Designing a minibinder for an Acidobacteriota tetratricopeptide repeat protein

The binder covers a mostly helical surface where hydrophobic side chains lie among charged and polar ones. This surface belongs to a tetratricopeptide repeat protein from unclassified Acidobacteriota, and the sequence may represent just one domain.

Target: MAIYERGLEALQRHDYEGAGNLFDSVLRQYPEEKELHERVRLYLNICQRQVKPRESSPQTVDERLYAATLAINGGQYDQAIAHLRLVRDEDPDNDHALYMLAVAHAQRDEHAEAVAHLERAIALNHENRALARNDPDLEPLRDDESFRAALEAPPLAPRSPHPRRPFKSRTAR

Starting binder, 64 residues: SEEEADRITKVTFELADESGLGTHEGRLLVRRVLAEVKEMRRRGEPPLNYDELKKAIERAIAEQ

Modelled complex:
């Protein structure tokens, strides 16, 4: 039953479309396995609810951003990330989508991913730094060194090396 | 300026929380208020004092 086990592995890594396809294959290839079919139908129901039918799929950037917001509020961070990646693929400079990706990853305790997306959002729009500094949903990152550095970093602007002038004051904070 | 943006963001989140808005609604409100302030600065208008800012935020909350 390698197909069934591959379906379970896909489900565990939240590949709901892949898991659904594998579980459909189980139903077709093992039509006589009634107990297996009962379990597979439960998993398939889960996969189908996550892989939304076309009649309710968000189509525009705004619709995808709204769907991602609802998913974050519902604790469905994988679903939010899936929507937001589609926005990012169509509009790579959408700082709102990058910020929401940072929120979703922060809520999953994926600090490096969260900070990477946040840094990009801040580079595109400096106001995202003030938003991030005061956003309760980014609280899980508060002690992360990269997060704190991102909140202090200047915008992506000139990269010319400045002359190394010794400052008289040593108090950098 | 970032200092003004930080002040506006903090006050906006505080007023949104006092009004019972969730974090998502608070973020949308912050983005609206910052966009309005940015437009005011582009037109050369002076920064809002606290009372003016509070009233603008309260008006924006009522419109939601």
């Amino acid at each position: 039953m390698a197909i069934y086990e591959r379906g379970l592995e896909a489900l565990q890594r939240h590949d709901y479309e892949g898991a659904g396809n594998l579980f459909d294959s189980v139903l077709r290839q093992y039509p006589e396995e009634k107990e297996l079919h009962e379990r597979v139908r439960l998993y398939l129901n889960i996969c189908q609810r996550q892989v939304k039918p076309r009649e309710s799929s968000p189509q525009t950037v705004d619709e995808r951003l709204y769907a991602a917001t609802l998913a974050i509020n519902g604790g469905q961070y994988d679903q939010a990330i899936a929507h937001l990646r589609l926005v990012r693929d169509e509009d790579p400079d959408n700082d709102h989508a990058l910020y929401m990706l940072a929120v979703a990853h922060a809520q999953r305790d994926e600090h490096a991913e969260a900070v990477a997306h946040l840094e990009r959002a801040i580079a595109l729009n400096h106001e995202n730094r003030a938003l991030a500094r005061n956003d309760p949903d980014l609280e899980p990152l508060r002690d992360d060194e990269s997060f704190r550095a991102a909140l202090e970093a200047p915008p992506l602007a000139p990269r010319s090396p400045h002359p190394r002038r010794p400052f008289k004051s040593r108090t950098a904070r | 300026s970032e200092e003004e943006a930080d002040r506006i963001t903090k006050v906006t989140f505080e007023l949104a929380d006092e009004s019972g808005l969730g974090t998502h609604e608070g973020r949308l409100l912050v983005r609206r208020v910052l966009a309005e302030v940015k437009e005011m600065r582009r037109r050369g208008e002076p920064p809002l004092n606290y009372d003016e800012l509070k009233k603008a935020i309260e008006r924006a909350i009522a419109e939601q």

The binder's first helix lies along target residues Arg129 to Pro136, while its second reaches from Thr69 across His96 and Tyr99 to Glu127, Leu131 and Asp137. Every structure and binding effect here is computed, not measured. Each candidate adds binder mutations to the current lead, initially the starting design, and is compared with it.

1. What happens with p.Phe13Tyr and p.Leu34His? Predicted affinity is lower. In the current lead, binder Phe13 rests against target Leu131, Asn134, Asp135 and Pro136, and binder Leu34 meets target Glu127. Both mutations add polarity, but the candidate cannot be placed reliably, so its contacts are unknown and either could be responsible.

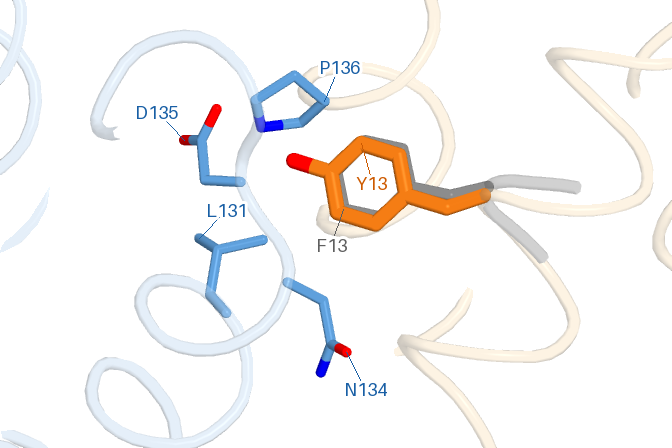
Binder p.Phe13Tyr beside target Leu131, Asn134, Asp135 and Pro136, with the old side chain gray, the new one orange and target residues blue. Each close-up shows one of several predicted models, with close polar atoms joined by dashes; the description keeps to bonds found in a majority of the models.

2. How do p.Arg27Gln and p.Leu34Glu fare? They give much lower predicted affinity, with no dependable model of the complex. Binder Arg27 lies against target Tyr99 and forms salt bridges with Asp135 and Asp137, which neutral glutamine cannot do. The binder's new Glu34 might also repel target Glu127.

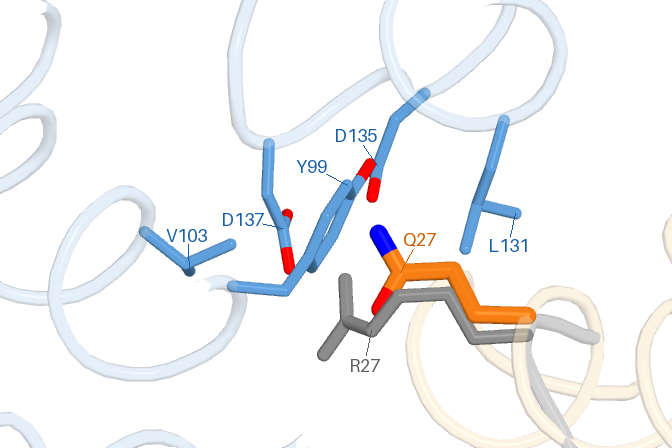
Binder p.Arg27Gln, overlaid on the earlier pose, near target Tyr99, Asp135 and Asp137.

3. What about p.Ala5Leu with p.Phe13Asn? Predicted affinity drops. Binder Ala5 only grazes target Ala130, whereas Phe13 covers the patch from Leu131 to Pro136. A small, polar asparagine would plausibly cover it less well, though the placement is uncertain and the mutations cannot be separated.

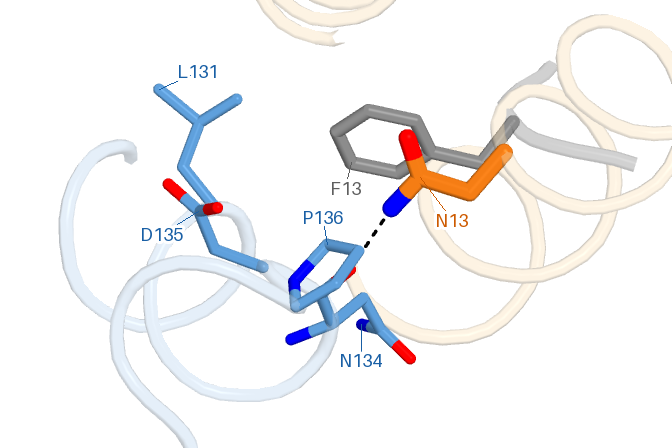
Binder p.Phe13Asn beside target Leu131, Asn134, Asp135 and Pro136.

4. Do p.Arg31Asn and p.Leu34Lys change the picture? This pair has lower predicted affinity. Binder Arg31 forms a salt bridge with target Asp95, leans on His96 and hydrogen-bonds to Asn128. Asparagine may be too short to span that site. Binder Lys34 could in principle pair with target Glu127, but no trustworthy arrangement emerges to show it.

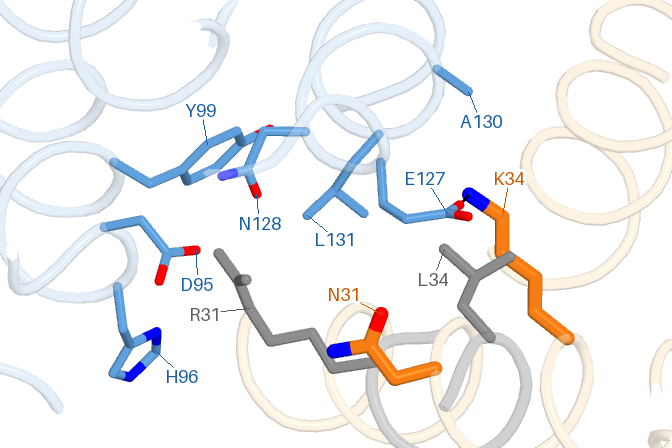
Binder p.Arg31Asn and p.Leu34Lys near target Asp95, His96, Glu127 and Asn128.

5. Where do p.His24Val and p.Leu34Phe take the design? Predicted affinity is higher, and the candidate becomes the current lead. Binder His24 touched target Thr69, while Val24 also reaches Ile72 and Asn73, suggesting that a compact hydrophobic group suits this spot. Binder Phe34 keeps the contact with target Glu127, and Arg27 now meets Leu131 too. Neither mutation can take sole credit.

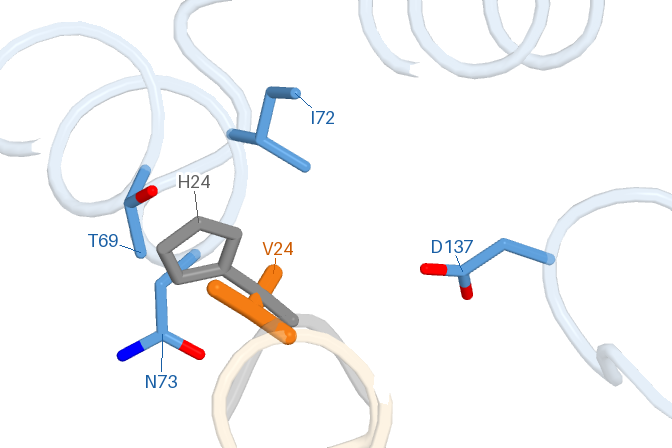
Binder p.His24Val near target Thr69, Ile72 and Asn73, with the old binder overlaid on the new pose.

6. What does p.Thr23Lys do? It lowers predicted affinity. Binder Thr23 sits against target Pro136 and Asp137 and hydrogen-bonds to the latter. Lysine keeps both neighbours and trades the hydrogen bond for a salt bridge, but the binder moves on the target, perhaps to accommodate the longer side chain.

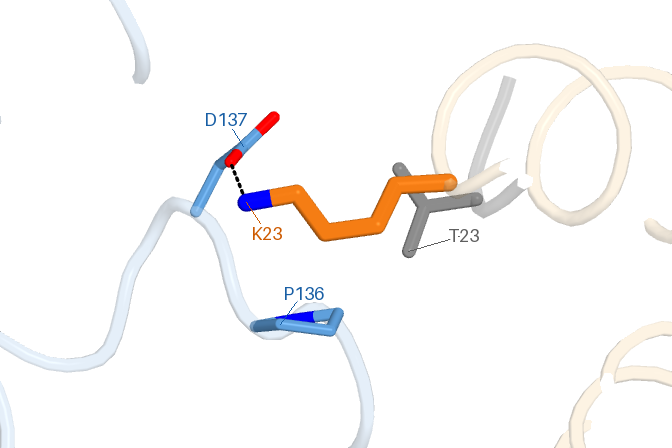
Binder p.Thr23Lys beside target Pro136 and Asp137, with the old binder overlaid on the new pose.

7. How does the combination of p.Asp6Ser, p.Phe34Ile and p.Glu36Leu compare? Predicted affinity is far lower. Binder Ser6 retains the hydrogen bond to target Asn134 but loses aspartate's salt bridge with Arg133. Binder Ile34 still touches target Glu127, now joined by Lys38, while position 36 has no consistent partner before or after. The lost charge pair may contribute, but its share is unknown.

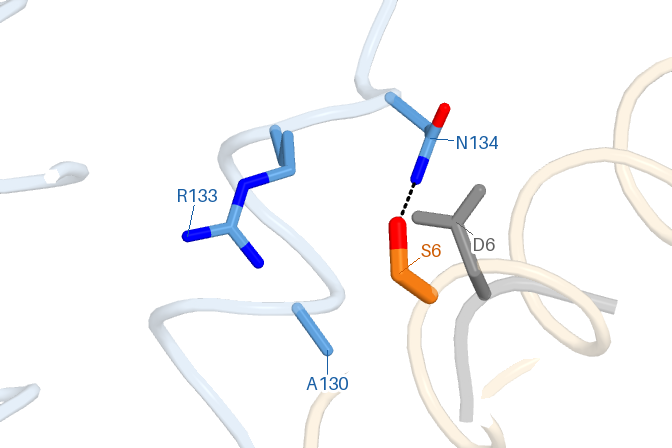
Binder p.Asp6Ser near target Ala130, Arg133 and Asn134.

8. What comes of p.Arg31Trp? Higher predicted affinity makes this the current lead. Binder Trp31 gives up the salt bridge with target Asp95, keeps the His96 contact and the Asn128 hydrogen bond, and gains Tyr99, Met100 and Leu131. Its broad ring probably buries this largely hydrophobic patch while still offering a hydrogen-bond donor.

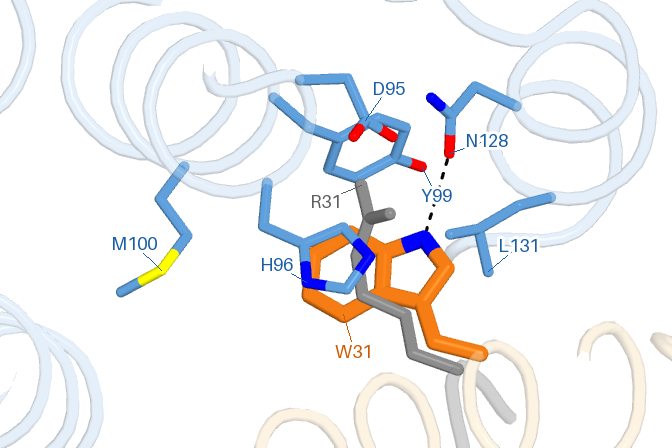
Binder p.Arg31Trp among target Asp95, His96, Tyr99, Met100, Asn128 and Leu131.

9. Does p.Lys10Arg matter? Predicted affinity is essentially unchanged, so the current lead stays. Binder Lys10 rests on target Asn134, which arginine only brushes. The charge is preserved, and the closer contact appears to be worth little.

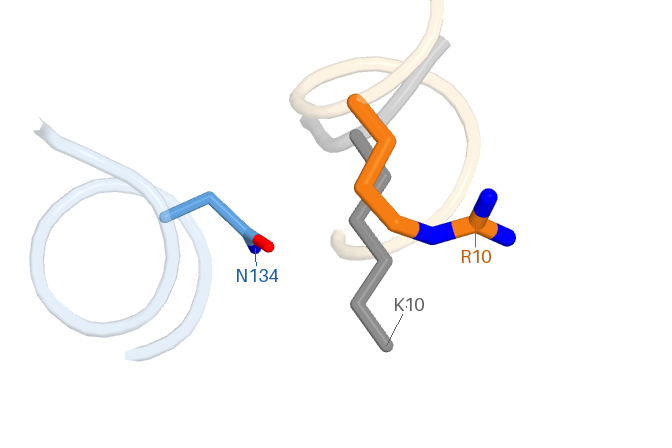
Binder p.Lys10Arg beside target Asn134.

10. What follows from p.Ala5Thr and p.Arg27Gly? Predicted affinity falls steeply, and the binder finds no reliable position. Binder Ala5 is marginal, just reaching target Ala130. Glycine, however, removes the side chain that lies along target Tyr99, Val103 and Leu131 and pairs with Asp135 and Asp137. It can also destabilize a helix, making it the likelier cause.

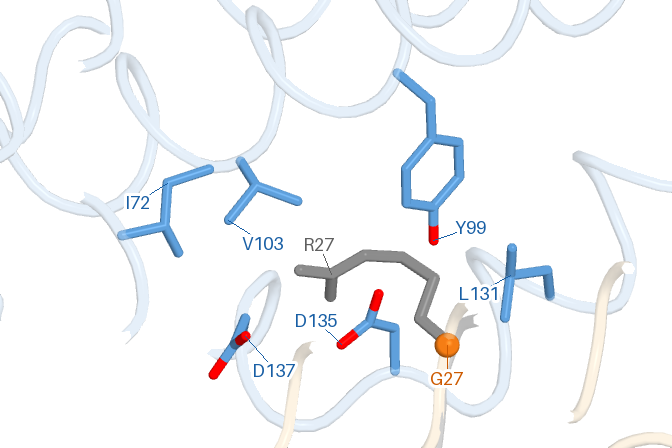
Binder p.Arg27Gly, overlaid on the earlier pose, near target Tyr99, Val103, Leu131, Asp135 and Asp137.

11. And p.Arg27Tyr alone? The result is much lower predicted affinity. Binder Tyr27 preserves contact with target Tyr99, Val103 and Leu131, but offers Asp135 and Asp137 hydrogen bonds in place of salt bridges. The binder also moves, and its Phe13 loses target Pro136. This single mutation suggests that the site needs arginine's charge and shape, beyond simple bulk.

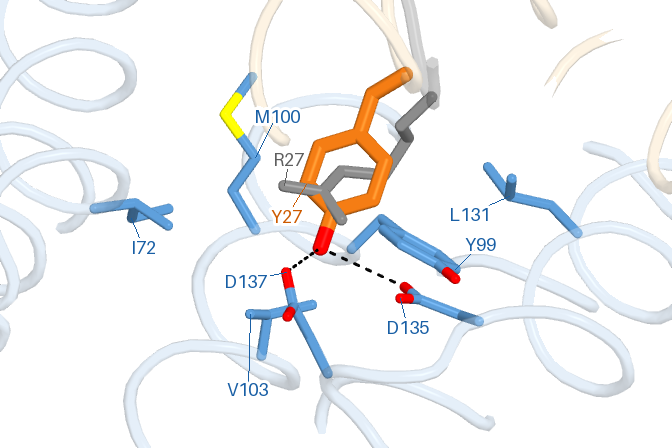
Binder p.Arg27Tyr among target Tyr99, Val103, Leu131, Asp135 and Asp137.

12. What is the effect of p.Arg27Ala with p.Val30Asp? Predicted affinity is again far lower, with no credible placement. Binder Ala27 cannot pair with the target's aspartates, and Asp30 puts a charge where valine met hydrophobic target Leu131. Both could plausibly cost something.

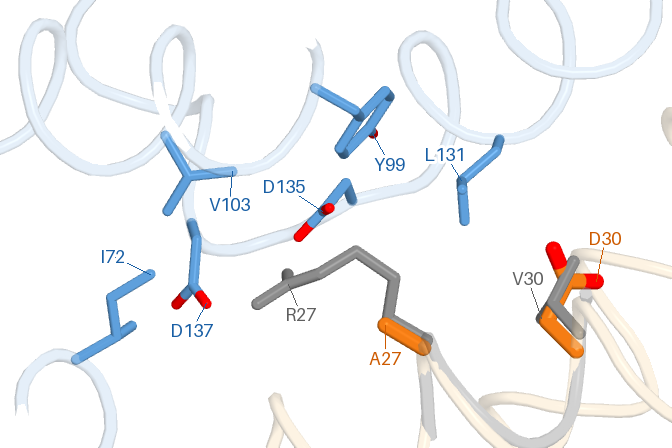
Binder p.Arg27Ala and p.Val30Asp, overlaid on the earlier pose, near target Leu131, Asp135 and Asp137.

13. How do p.Val24Thr and p.Val30Met perform? They reduce predicted affinity sharply. Binder Thr24 keeps target Thr69 and gains a hydrogen bond to Asn73, but loses Ile72. The longer Met30 still meets target Leu131. Elsewhere, binder Phe13 loses target Pro136 and Thr23 loses its hydrogen bond to Asp137, so the pair may disturb the wider fit.

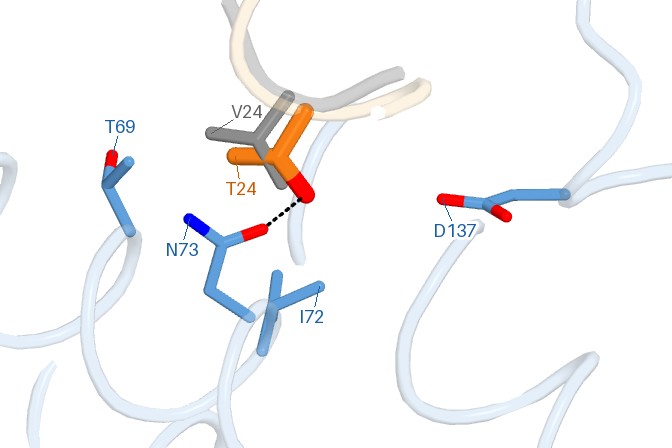
Binder p.Val24Thr near target Thr69, Ile72 and Asn73.

14. What does p.Thr23Lys do now that the binder carries Trp31? Predicted affinity is lower here too. Lysine again touches target Pro136 and replaces the hydrogen bond to Asp137 with a salt bridge. The contacts do not explain the loss, though binder Arg27 already pairs with that aspartate, so another positive charge may add little.

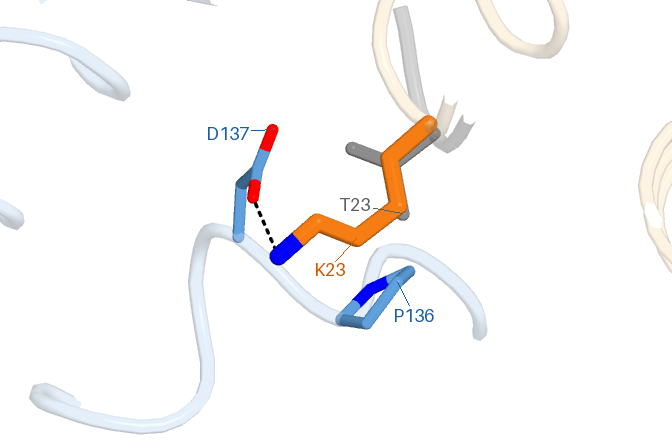
Binder p.Thr23Lys beside target Pro136 and Asp137.

15. What happens with p.Phe34Asn? Predicted affinity holds about level, and the current lead is retained. Binder Asn34 touches target Glu127 as phenylalanine did, although Thr23 loses its hydrogen bond to target Asp137. The ring seems dispensable, which indirectly points to Val24 as the more useful mutation in candidate 5.

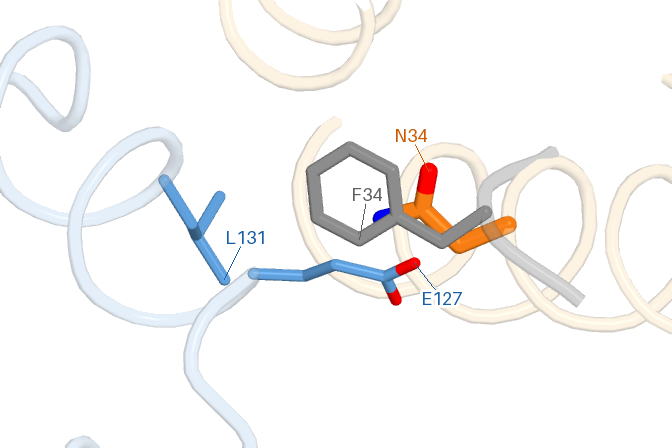
Binder p.Phe34Asn near target Glu127 and Leu131.

16. What do p.Phe34Ile and p.Lys38Tyr bring? Predicted affinity comes out much lower. Binder Ile34 and Tyr38 both touch target Glu127, but the salt bridge from Lys38 is gone. Losing that charge may matter. So may isoleucine, which also appears in candidate 7 and whose branched side chain may fit this helix position poorly.

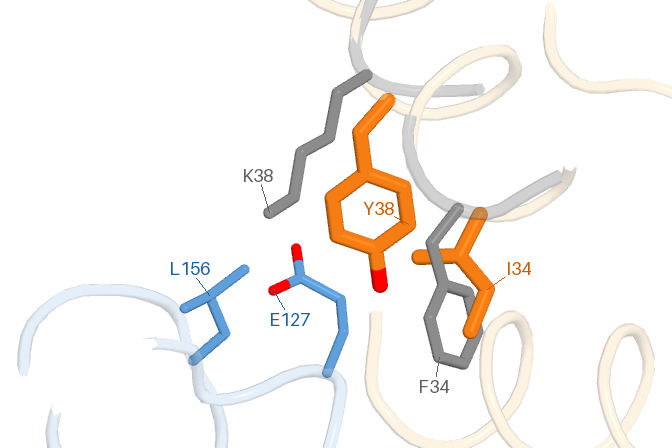
Binder p.Lys38Tyr and p.Phe34Ile with target Glu127 and Leu156, the old binder overlaid on the new pose.

17. How does the design respond to p.Thr9Gln, p.Trp31His and p.Phe34Lys? There is a large fall in predicted affinity, and the binder sits in a different place. Binder Gln9 hydrogen-bonds to target His96, away from threonine's site on Ala130, Leu131 and Asn134. His31 leaves tryptophan's patch for target Tyr66, and Lys34 pairs with target Asp62 instead of touching Glu127. Losing the large ring may contribute, but no mutation is isolated.

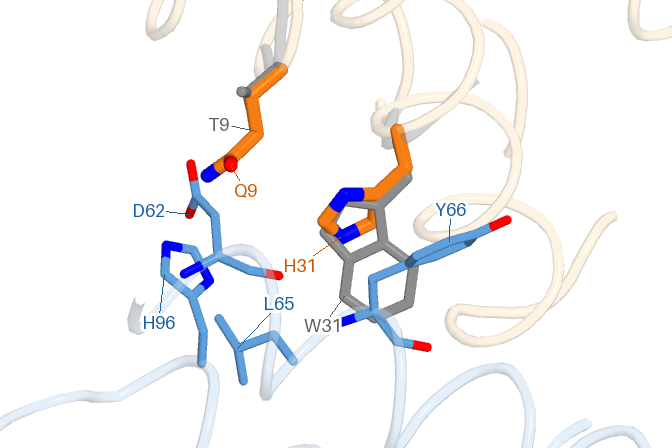
Binder p.Trp31His and p.Thr9Gln near target Asp62, Tyr66 and His96, with the old binder overlaid on the new pose.

18. What about p.Ala5Leu with p.Lys38Arg? Predicted affinity is higher, and both pass into the current lead. Where alanine grazed target Ala130, binder Leu5 reaches Glu127. Binder Arg38 keeps lysine's salt bridge to that glutamate and also lies against it. Enclosing Glu127 from both helices may explain the gain, and Leu5's presence here casts more suspicion on Asn13 in candidate 3.

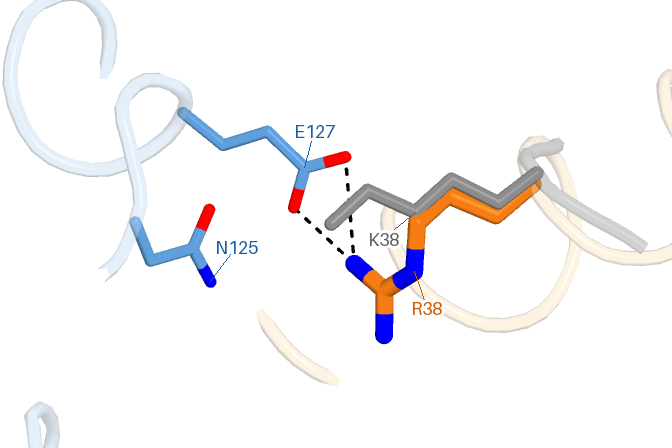
Binder p.Lys38Arg near target Asn125 and Glu127.

19. What do p.Thr9Ala, p.Lys10Arg and p.Leu28Asn do together? They raise predicted affinity and become the current lead. Binder Ala9 keeps target Asn134 but loses Leu131, Arg10 only skims Asn134, and Asn28, like leucine, scarcely reaches Thr69. Binder Thr23 gains closer contact with target Asp137. These changes do not clearly explain the gain, although alanine generally stabilizes helices better than threonine.

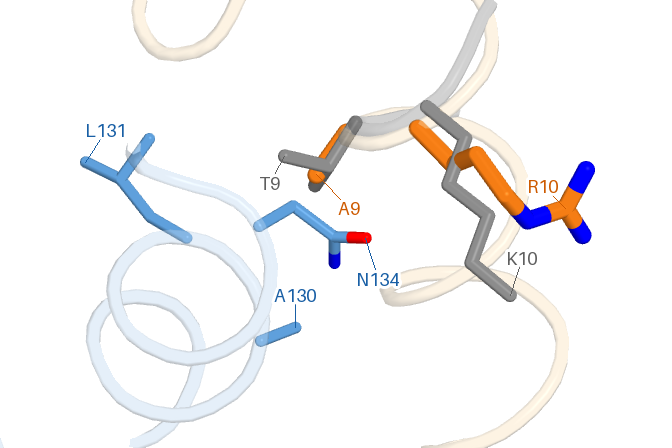
Binder p.Thr9Ala and p.Lys10Arg near target Ala130, Leu131 and Asn134.

Candidate 19 is the best design overall, with a confidently modelled interface and much higher predicted affinity than the start. It carries p.Ala5Leu, p.Thr9Ala, p.Lys10Arg, p.His24Val, p.Leu28Asn, p.Arg31Trp, p.Leu34Phe and p.Lys38Arg.

Final binder: SEEELDRIARVTFELADESGLGTVEGRNLVWRVFAEVREMRRRGEPPLNYDELKKAIERAIAEQ

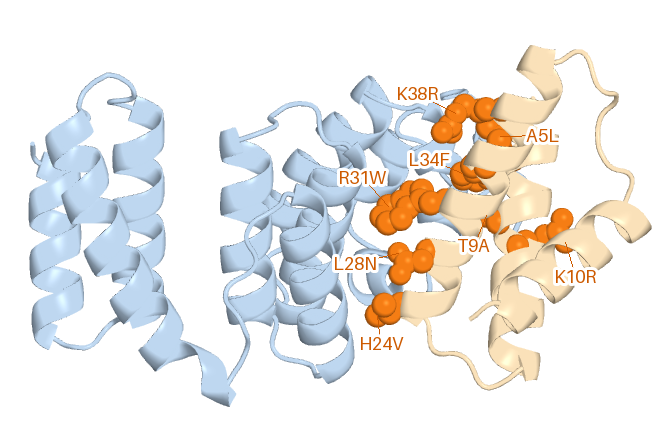
The final complex, with the target pale blue, the binder pale orange and side chains that differ from the start as orange spheres.

The predictions favor a binder built around Arg27, which pairs with target Asp135 and Asp137, and Trp31, which covers target His96, Tyr99 and Leu131 while hydrogen-bonding to Asn128. Both have support from single mutations, as does keeping Thr23 beside target Pro136 and Asp137.

Combined mutations give less direct support for hydrophobic binder residues: Phe13 over target Leu131 and Pro136, Val24 against Ile72, and Val30 against Leu131. The same goes for Leu5 and a positive Arg38 around target Glu127, and for small Ala9 and polar Asp6 by Asn134. Binder Glu2 pairs with target Arg129 but is never varied. Position 10 accepts lysine or arginine, and position 34 phenylalanine or asparagine.

The predictions argue against replacing binder Arg27 or putting lysine at 23, and more tentatively against polar substitutions at 13 or 24, smaller residues at 31 and isoleucine at 34. On this surface, a new salt bridge or hydrogen bond does not by itself mean higher predicted affinity.